Side-chain changes in a minibinder against a DUF3168 domain-containing protein

The site posed a problem of mixed chemistry: a binder had to cover small and nonpolar residues on a helical surface while accommodating both acidic and basic side chains nearby. The target was a DUF3168 domain-containing protein from Jeotgalibaca porci, and the binder was a helical miniprotein of 73 residues.

Target sequence: MTPSNAIFRTLYGLAMAHGDTYDYVPDASAKYPFIYVGEAFNTDTSNSELIGTVSQTIHLYGTRTQRNALDKMAMRIHDDAVKVREAFNYKVRMSAYNDRVVNDNSTATPLLHYVLELEFQYTKRG

Starting binder: QPLTPREMVARLAMVAGGLADTSTPEQRRELREIIRRVFENPAEIRSGARELARKFPDAREYFREAGLEELLD

Backbone model:
Amino acid sequence: MTPSNAIFRTLYGLAMAHGDTYDYVPDASAKYPFIYVGEAFNTDTSNSELIGTVSQTIHLYGTRTQRNALDKMAMRIHDDAVKVREAFNYKVRMSAYNDRVVNDNSTATPLLHYVLELEFQYTKRG
Amino acid sequence: QPLTPREMVARLAMVAGGLADTSTPEQRRELREIIRRVFENPAEIRSGARELARKFPDAREYFREAGLEELLD
Repeated sequence: MTPSNAIFRTLYGLAMAHGDTYDYVPDASAKYPFIYVGEAFNTDTSNSELIGTVSQTIHLYGTRTQRNALDKMAMRIHDDAVKVREAFNYKVRMSAYNDRVVNDNSTATPLLHYVLELEFQYTKRG
Repeated sequence: QPLTPREMVARLAMVAGGLADTSTPEQRRELREIIRRVFENPAEIRSGARELARKFPDAREYFREAGLEELLD
């Protein structure tokens, strides 16, 4: 399993504890709020998957009345993610976290959109 | 050194993520409910793990990989 997939799978499972979770953007029938575990970037400093970083994006979507719910969801995901030390064949540690909130006017009903970026350093288990 | 309850729950995320990869939407809903329950109350980790092992064929392998296999005894 690649480092990106290992961390993606682990964060997907973690997100499931906190809301309806998708690995694709669901259609309009999906209930708000929901979680979309999105893009990942891997920077492999060893060229052999031994050592590197993975940055994983997690998206939270909610209505304008759900800001407090999204904020709690983001806090809980972050709090749980800092405790992660293993992802399949990799030892991991969160090395950076950021979030931003954007207004999403792409639909007739304005939405709140939290973008979380979680960076993990990894080493492959021997 | 033994894992704390919170560290064990964090490792459960790896098991859930592995199972979800090969699960139907209905199975993912079941999985989410079990995982949510254990994350809210870590004391239920053993019962949650056993429920996963009963309902998901690949669960024991993921528990072994996560170092949580003793929960299934």

All structures, and every gain, loss or neutral effect described here, were computed rather than measured. Each round applied changes to the baseline, meaning the best binder so far. Residues belong to the binder unless marked as the target's.

Round 1. A16→V/D21→P was predicted to be harmless, and the baseline was kept. In helix 1, A16 had rested on target G13, while D21 had formed a salt bridge with target R9. Both replacements made only glancing contact, but new interactions, including a backbone hydrogen bond from G18 to target R9, may have compensated.

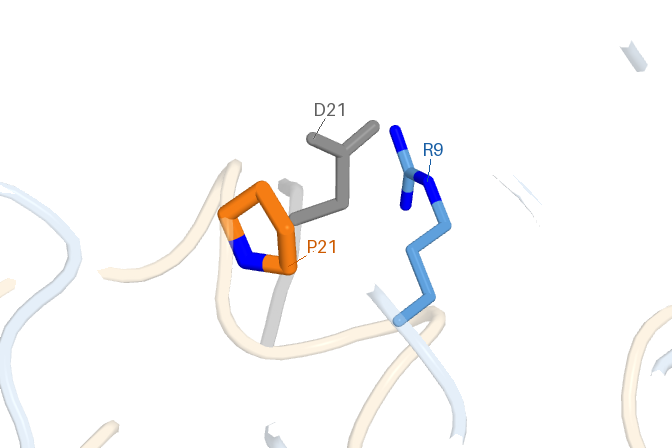
D21→P near target R9, with the old side chain gray, the new one orange and the target residue blue. These views use one predicted model apiece and draw its polar contacts as dashes; the text follows the consensus of the predictions, so the two can differ.

Round 2. R28→F/R36→K, in helix 2, was predicted to weaken binding greatly, and no reliable complex emerged. R28 had formed a hydrogen bond with target Y12 and a salt bridge with target D23, whereas R36 had only grazed target A17. Phenylalanine can make neither polar bond, a plausible but unisolated cause.

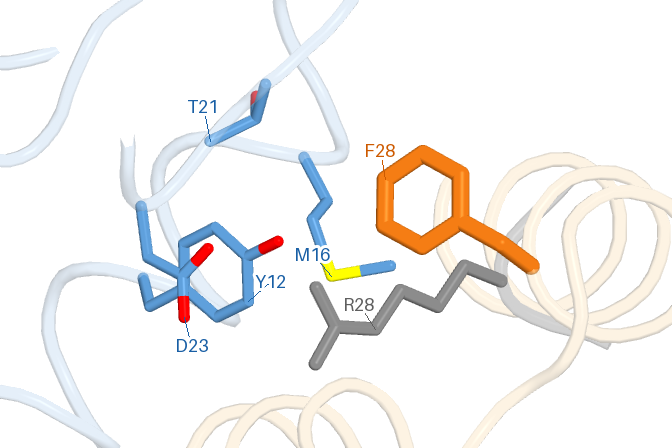
R28→F with target Y12, M16, T21 and D23.

Round 3. A13→G/R32→N was computed to be strongly unfavorable. Glycine removed the helix 1 methyl group that had lain against target L14. In helix 2, asparagine still hydrogen-bonded to the target backbone but lacked arginine's salt bridge to target D20. Either loss could have mattered.

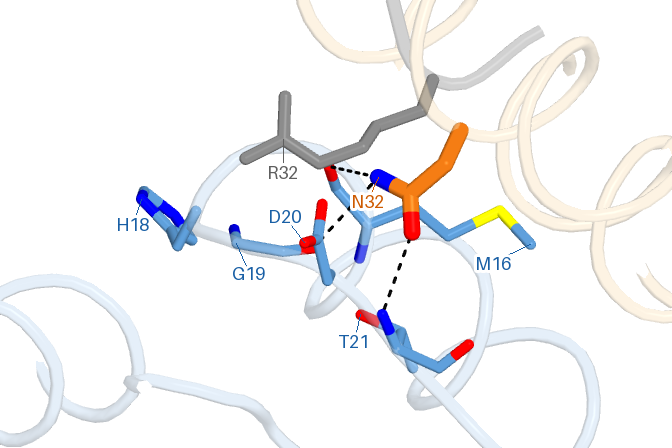
R32→N with target M16, G19, D20 and T21.

Round 4. The pair A13→L/R36→N was predicted to be very harmful. Leucine sat on target G13 instead of target L14, and F39 lost contact with target D80, while position 36 remained peripheral. The larger side chain at 13 may have shifted the binder.

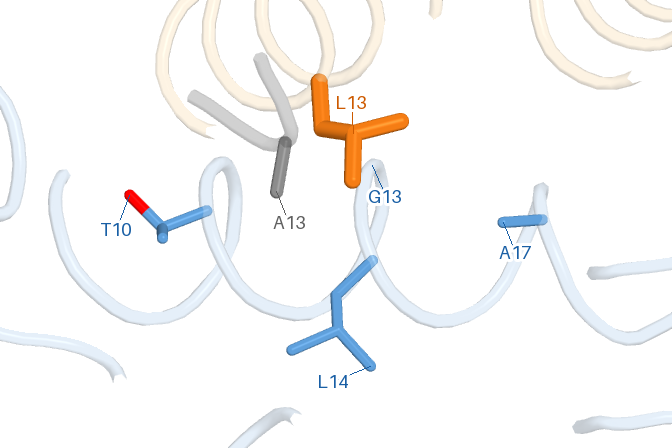
A13→L with target T10, G13, L14 and A17.

Round 5. V9→K was predicted to strengthen binding and entered the baseline. Neither residue at this helix 1 position touched the target consistently. Elsewhere, A13 gained contact with target G13 and F39 with target L14, while A16 left target G13. The effect was presumably indirect, as the contacts offered no clear explanation.

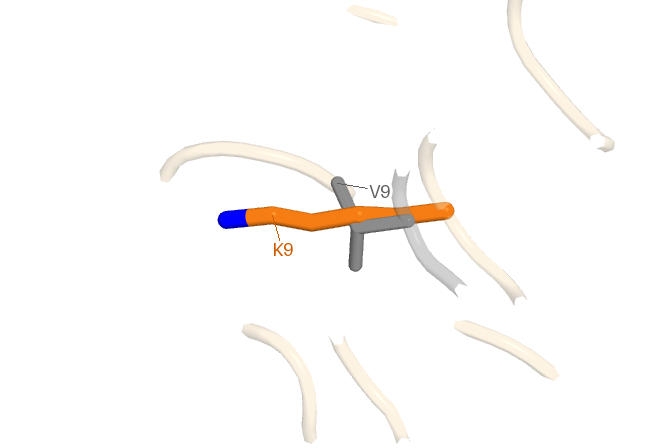
V9→K, with no target residue close enough to be drawn.

Round 6. With R28→W/I35→W, binding was predicted to weaken sharply, and the binder could not be placed with confidence. R28 had engaged target Y12 and D23, and I35, also in helix 2, had covered target A17. Lost charge pairing or crowding by the indole rings could have been responsible.

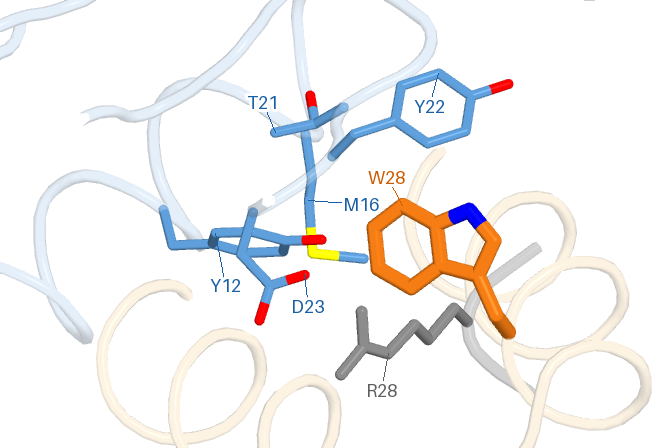
R28→W with target Y12, M16 and D23.

Round 7. G17→A alone was computed to be highly unfavorable, leaving no dependable binding geometry. This helix 1 glycine had lain close to target R9, Y12, G13 and M16 while hardly touching them. The helices probably approached too closely there to admit even a methyl group.

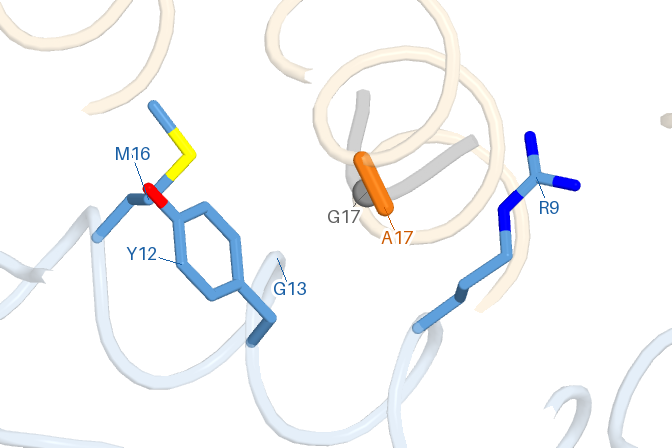
G17→A with target R9, Y12, G13 and M16.

Round 8. R28→S/R36→D was predicted to be severely harmful, and the binder's placement became uncertain. Serine was presumably too short to replace arginine's bonds to target Y12 and D23. The pair also removed two positive charges and added a negative one, which may have suited the target's acidic loop poorly.

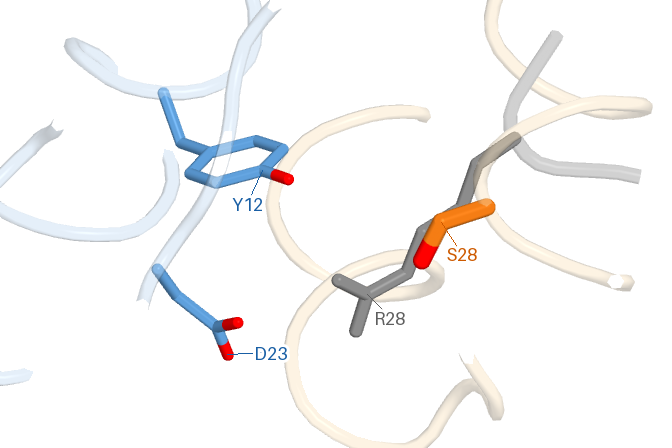
R28→S with target Y12 and D23.

Round 9. A13→S was predicted to weaken binding substantially. Alanine had touched target G13 and L14; serine kept only the latter, and F39 lost its contacts with target L14 and D80. A hydroxyl group was probably costly to bury in this snug, nonpolar spot.

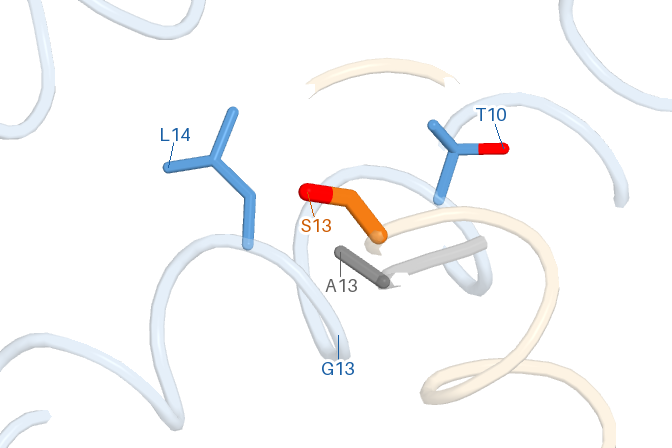
A13→S with target T10, G13 and L14.

Round 10. A20→L/R32→I was computed to be very unfavorable. Leucine in helix 1 lay against target Y12, as alanine had. Isoleucine touched target M16 and D20 but gave up arginine's salt bridge and backbone hydrogen bonding. Leaving those polar groups unpaired may have hurt, although added bulk at 20 could not be excluded.

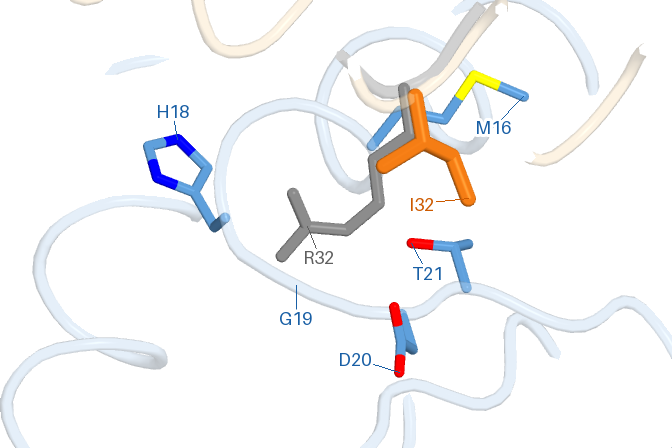
R32→I with target M16, G19 and D20.

Round 11. The combination G17→H/I35→S was predicted to be highly harmful and gave no trustworthy complex. Histidine put a ring where glycine had skimmed the target helix, consistent with the crowding inferred for alanine. Serine also removed the nonpolar side chain that had covered target A17.

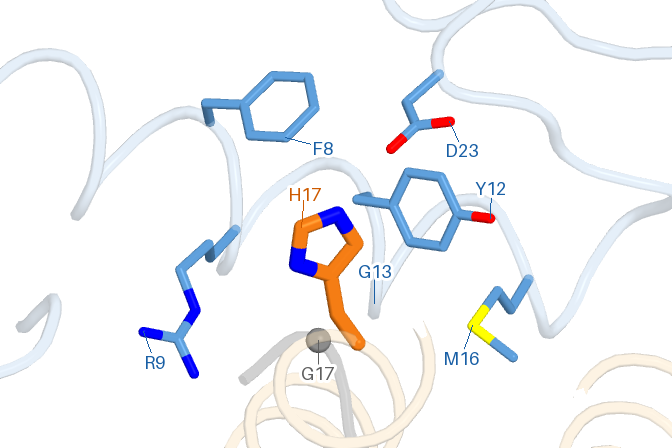
G17→H with target R9, Y12, G13 and M16.

Round 12. On its own, A16→F was predicted to weaken binding greatly. Alanine had only brushed target M16, and the ring found no firm contact either. D21 lost packing against target R9 and approached the like-charged target D23, suggesting that the bulk displaced the binder.

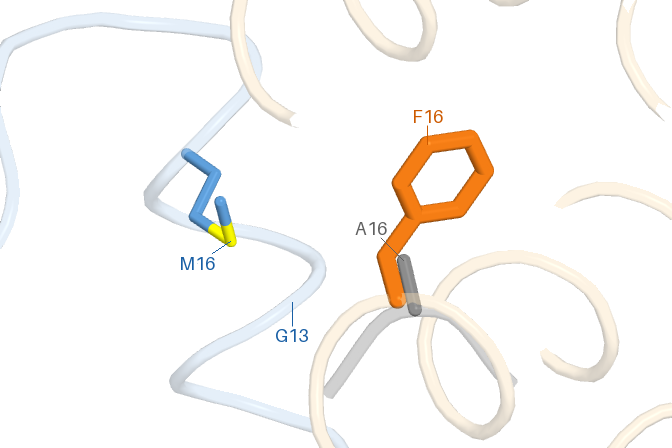
A16→F with target G13 and M16.

Round 13. A10→L/D21→E was computed to be favorable, and both changes were carried forward. In the baseline, A10 of helix 1 had lacked a steady partner, whereas leucine reached target K83 and V84. Glutamate stayed against target R9 without the earlier salt bridge. Added nonpolar contact at 10 seemed the likelier benefit, though it was not tested alone.

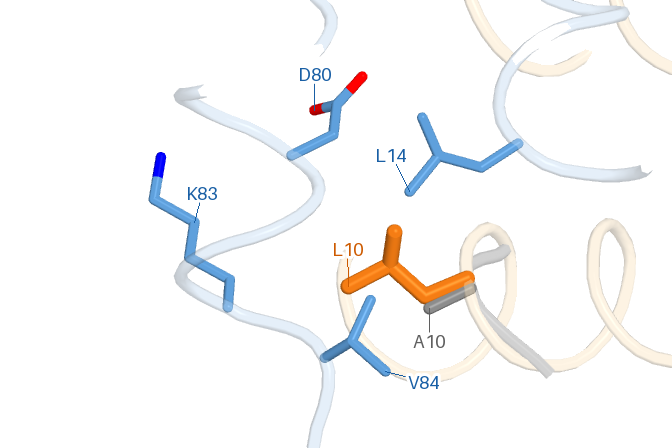
A10→L with target L14, D80, K83 and V84.

Round 14. R11→K/E21→D was predicted to leave binding about the same and was not adopted. Lysine in helix 1 preserved the salt bridge to target E86. Aspartate restored the bridge to target R9 without a net gain, suggesting that this pairing was worth little or was offset elsewhere.

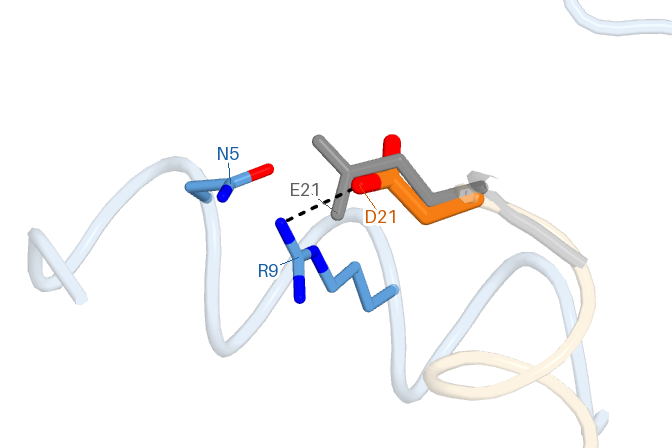
E21→D with target N5 and R9.

Round 15. R6→M/E21→Y was computed to be neutral, so the baseline stood. Methionine in helix 1 removed a positive charge beside target K83 and lay against target D80 and K83, while tyrosine kept the contact with target R9. F39 lost target D80, which may have cancelled any relief from repulsion.

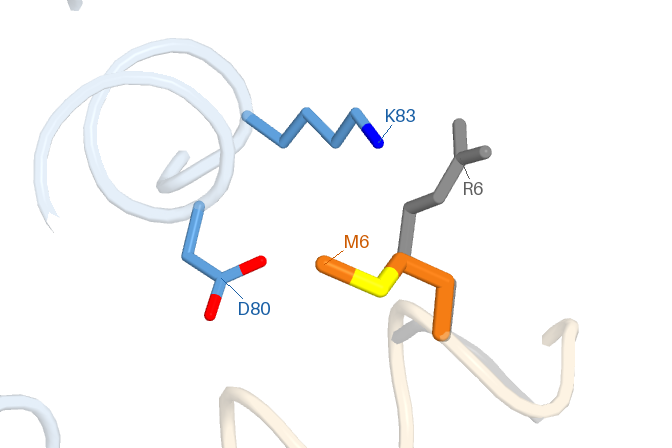
R6→M with target D80 and K83.

Round 16. For G18→L/I35→F, binding was predicted to weaken markedly. Leucine in helix 1 pressed on target F88, which glycine had only grazed, and phenylalanine extended from target A17 to target G13 and M16. However, Y62 of helix 4 lost target F88 and L10 lost target K83, so the new bulk apparently disrupted existing packing.

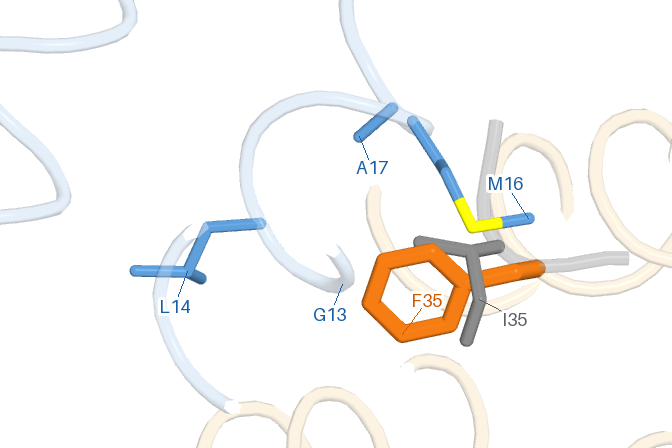
I35→F with target G13, L14, M16 and A17.

Round 17. A13→M was predicted to be very harmful. Alanine had made light contact with target G13 and L14, whereas methionine lay firmly on target L14 and A17. R32 lost its hydrogen bond to the backbone of target M16, perhaps because the longer side chain wedged the surfaces apart.

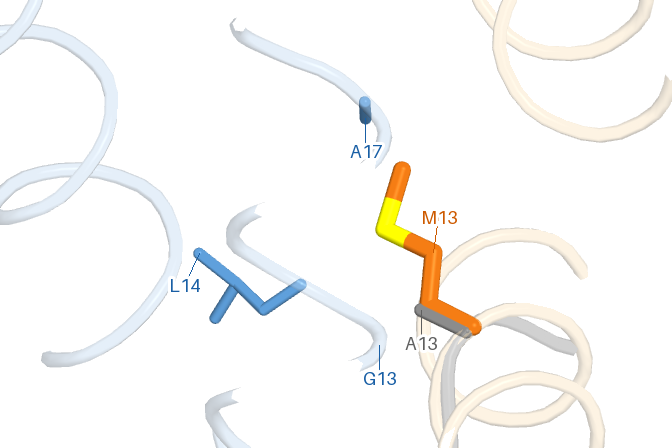
A13→M with target G13, L14 and A17.

Round 18. M14→Q/R32→V was computed to be strongly unfavorable. M14 in helix 1 had nestled among target T10, A87 and F88; glutamine lost target A87 but hydrogen-bonded to target T10 and the backbone of target E86. Of arginine's partners, valine kept only target M16. The new bonds apparently did not repay the combined losses.

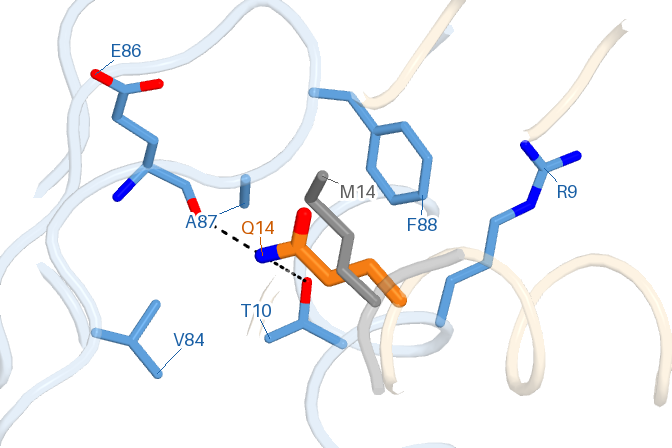
M14→Q with target T10, E86, A87 and F88.

Round 19. R32→Q/R36→V was predicted to be harmless but did not replace the baseline. Glutamine stayed on target M16 and exchanged the salt bridge with target D20 for a hydrogen bond, while valine settled on target A17, which R36 had only skimmed. A neutral polar partner for target D20 may therefore have sufficed, possibly aided by the valine.

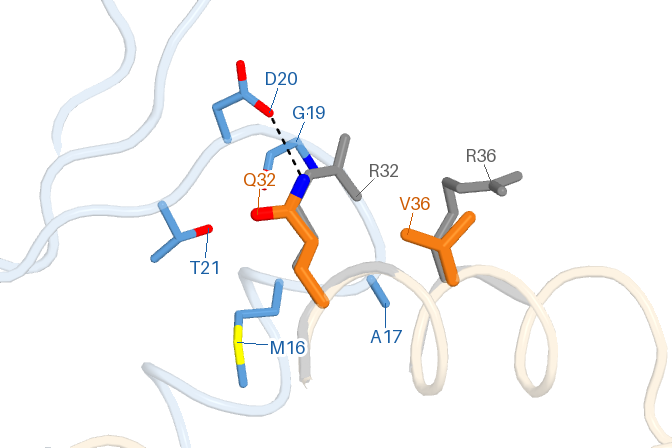
R32→Q/R36→V with target M16, A17, G19 and D20.

The best design was that of round 13, carrying V9→K/A10→L/D21→E. It was predicted to bind far more strongly than the starting binder, with a confidently modelled interface.

Final binder: QPLTPREMKLRLAMVAGGLAETSTPEQRRELREIIRRVFENPAEIRSGARELARKFPDAREYFREAGLEELLD

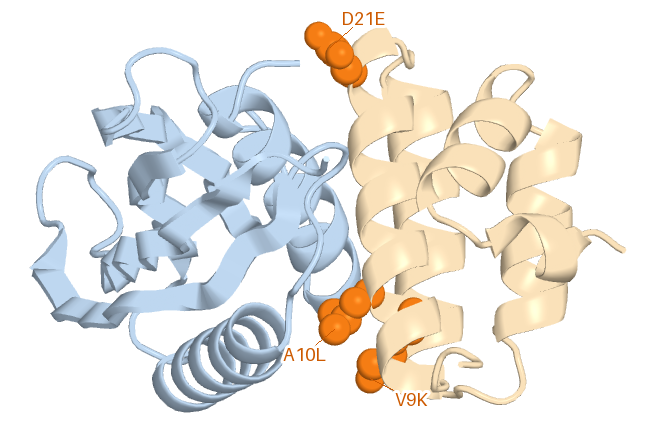
The final complex, with the target pale blue, the binder pale orange and side chains that differ from the start as orange spheres.

Overall, the predictions favored a close-fitting helix 1 with small residues facing the target helix. Single changes supported glycine at 17 and alanine at 13, and argued against an aromatic ring at 16, where valine was tolerated in a pair. Larger nonpolar side chains carried the surrounding interface: L10 on target K83 and V84, M14 and Y62 on target F88, L31 on target M16, and I35 and F39 on target A17. Lysine was preferred to valine at 9 despite making no steady contact.

Among polar positions, where the evidence came from paired changes, the predictions favored arginine at 28 for target D23 and a long hydrogen-bond donor, arginine or glutamine, at 32 for target D20. Either arginine or lysine served at 11 opposite target E86, and positions 6 and 21 were permissive. The changes to avoid were added bulk at the closest approach, polar groups in the nonpolar center, and loss of the partners for the target's acidic loop.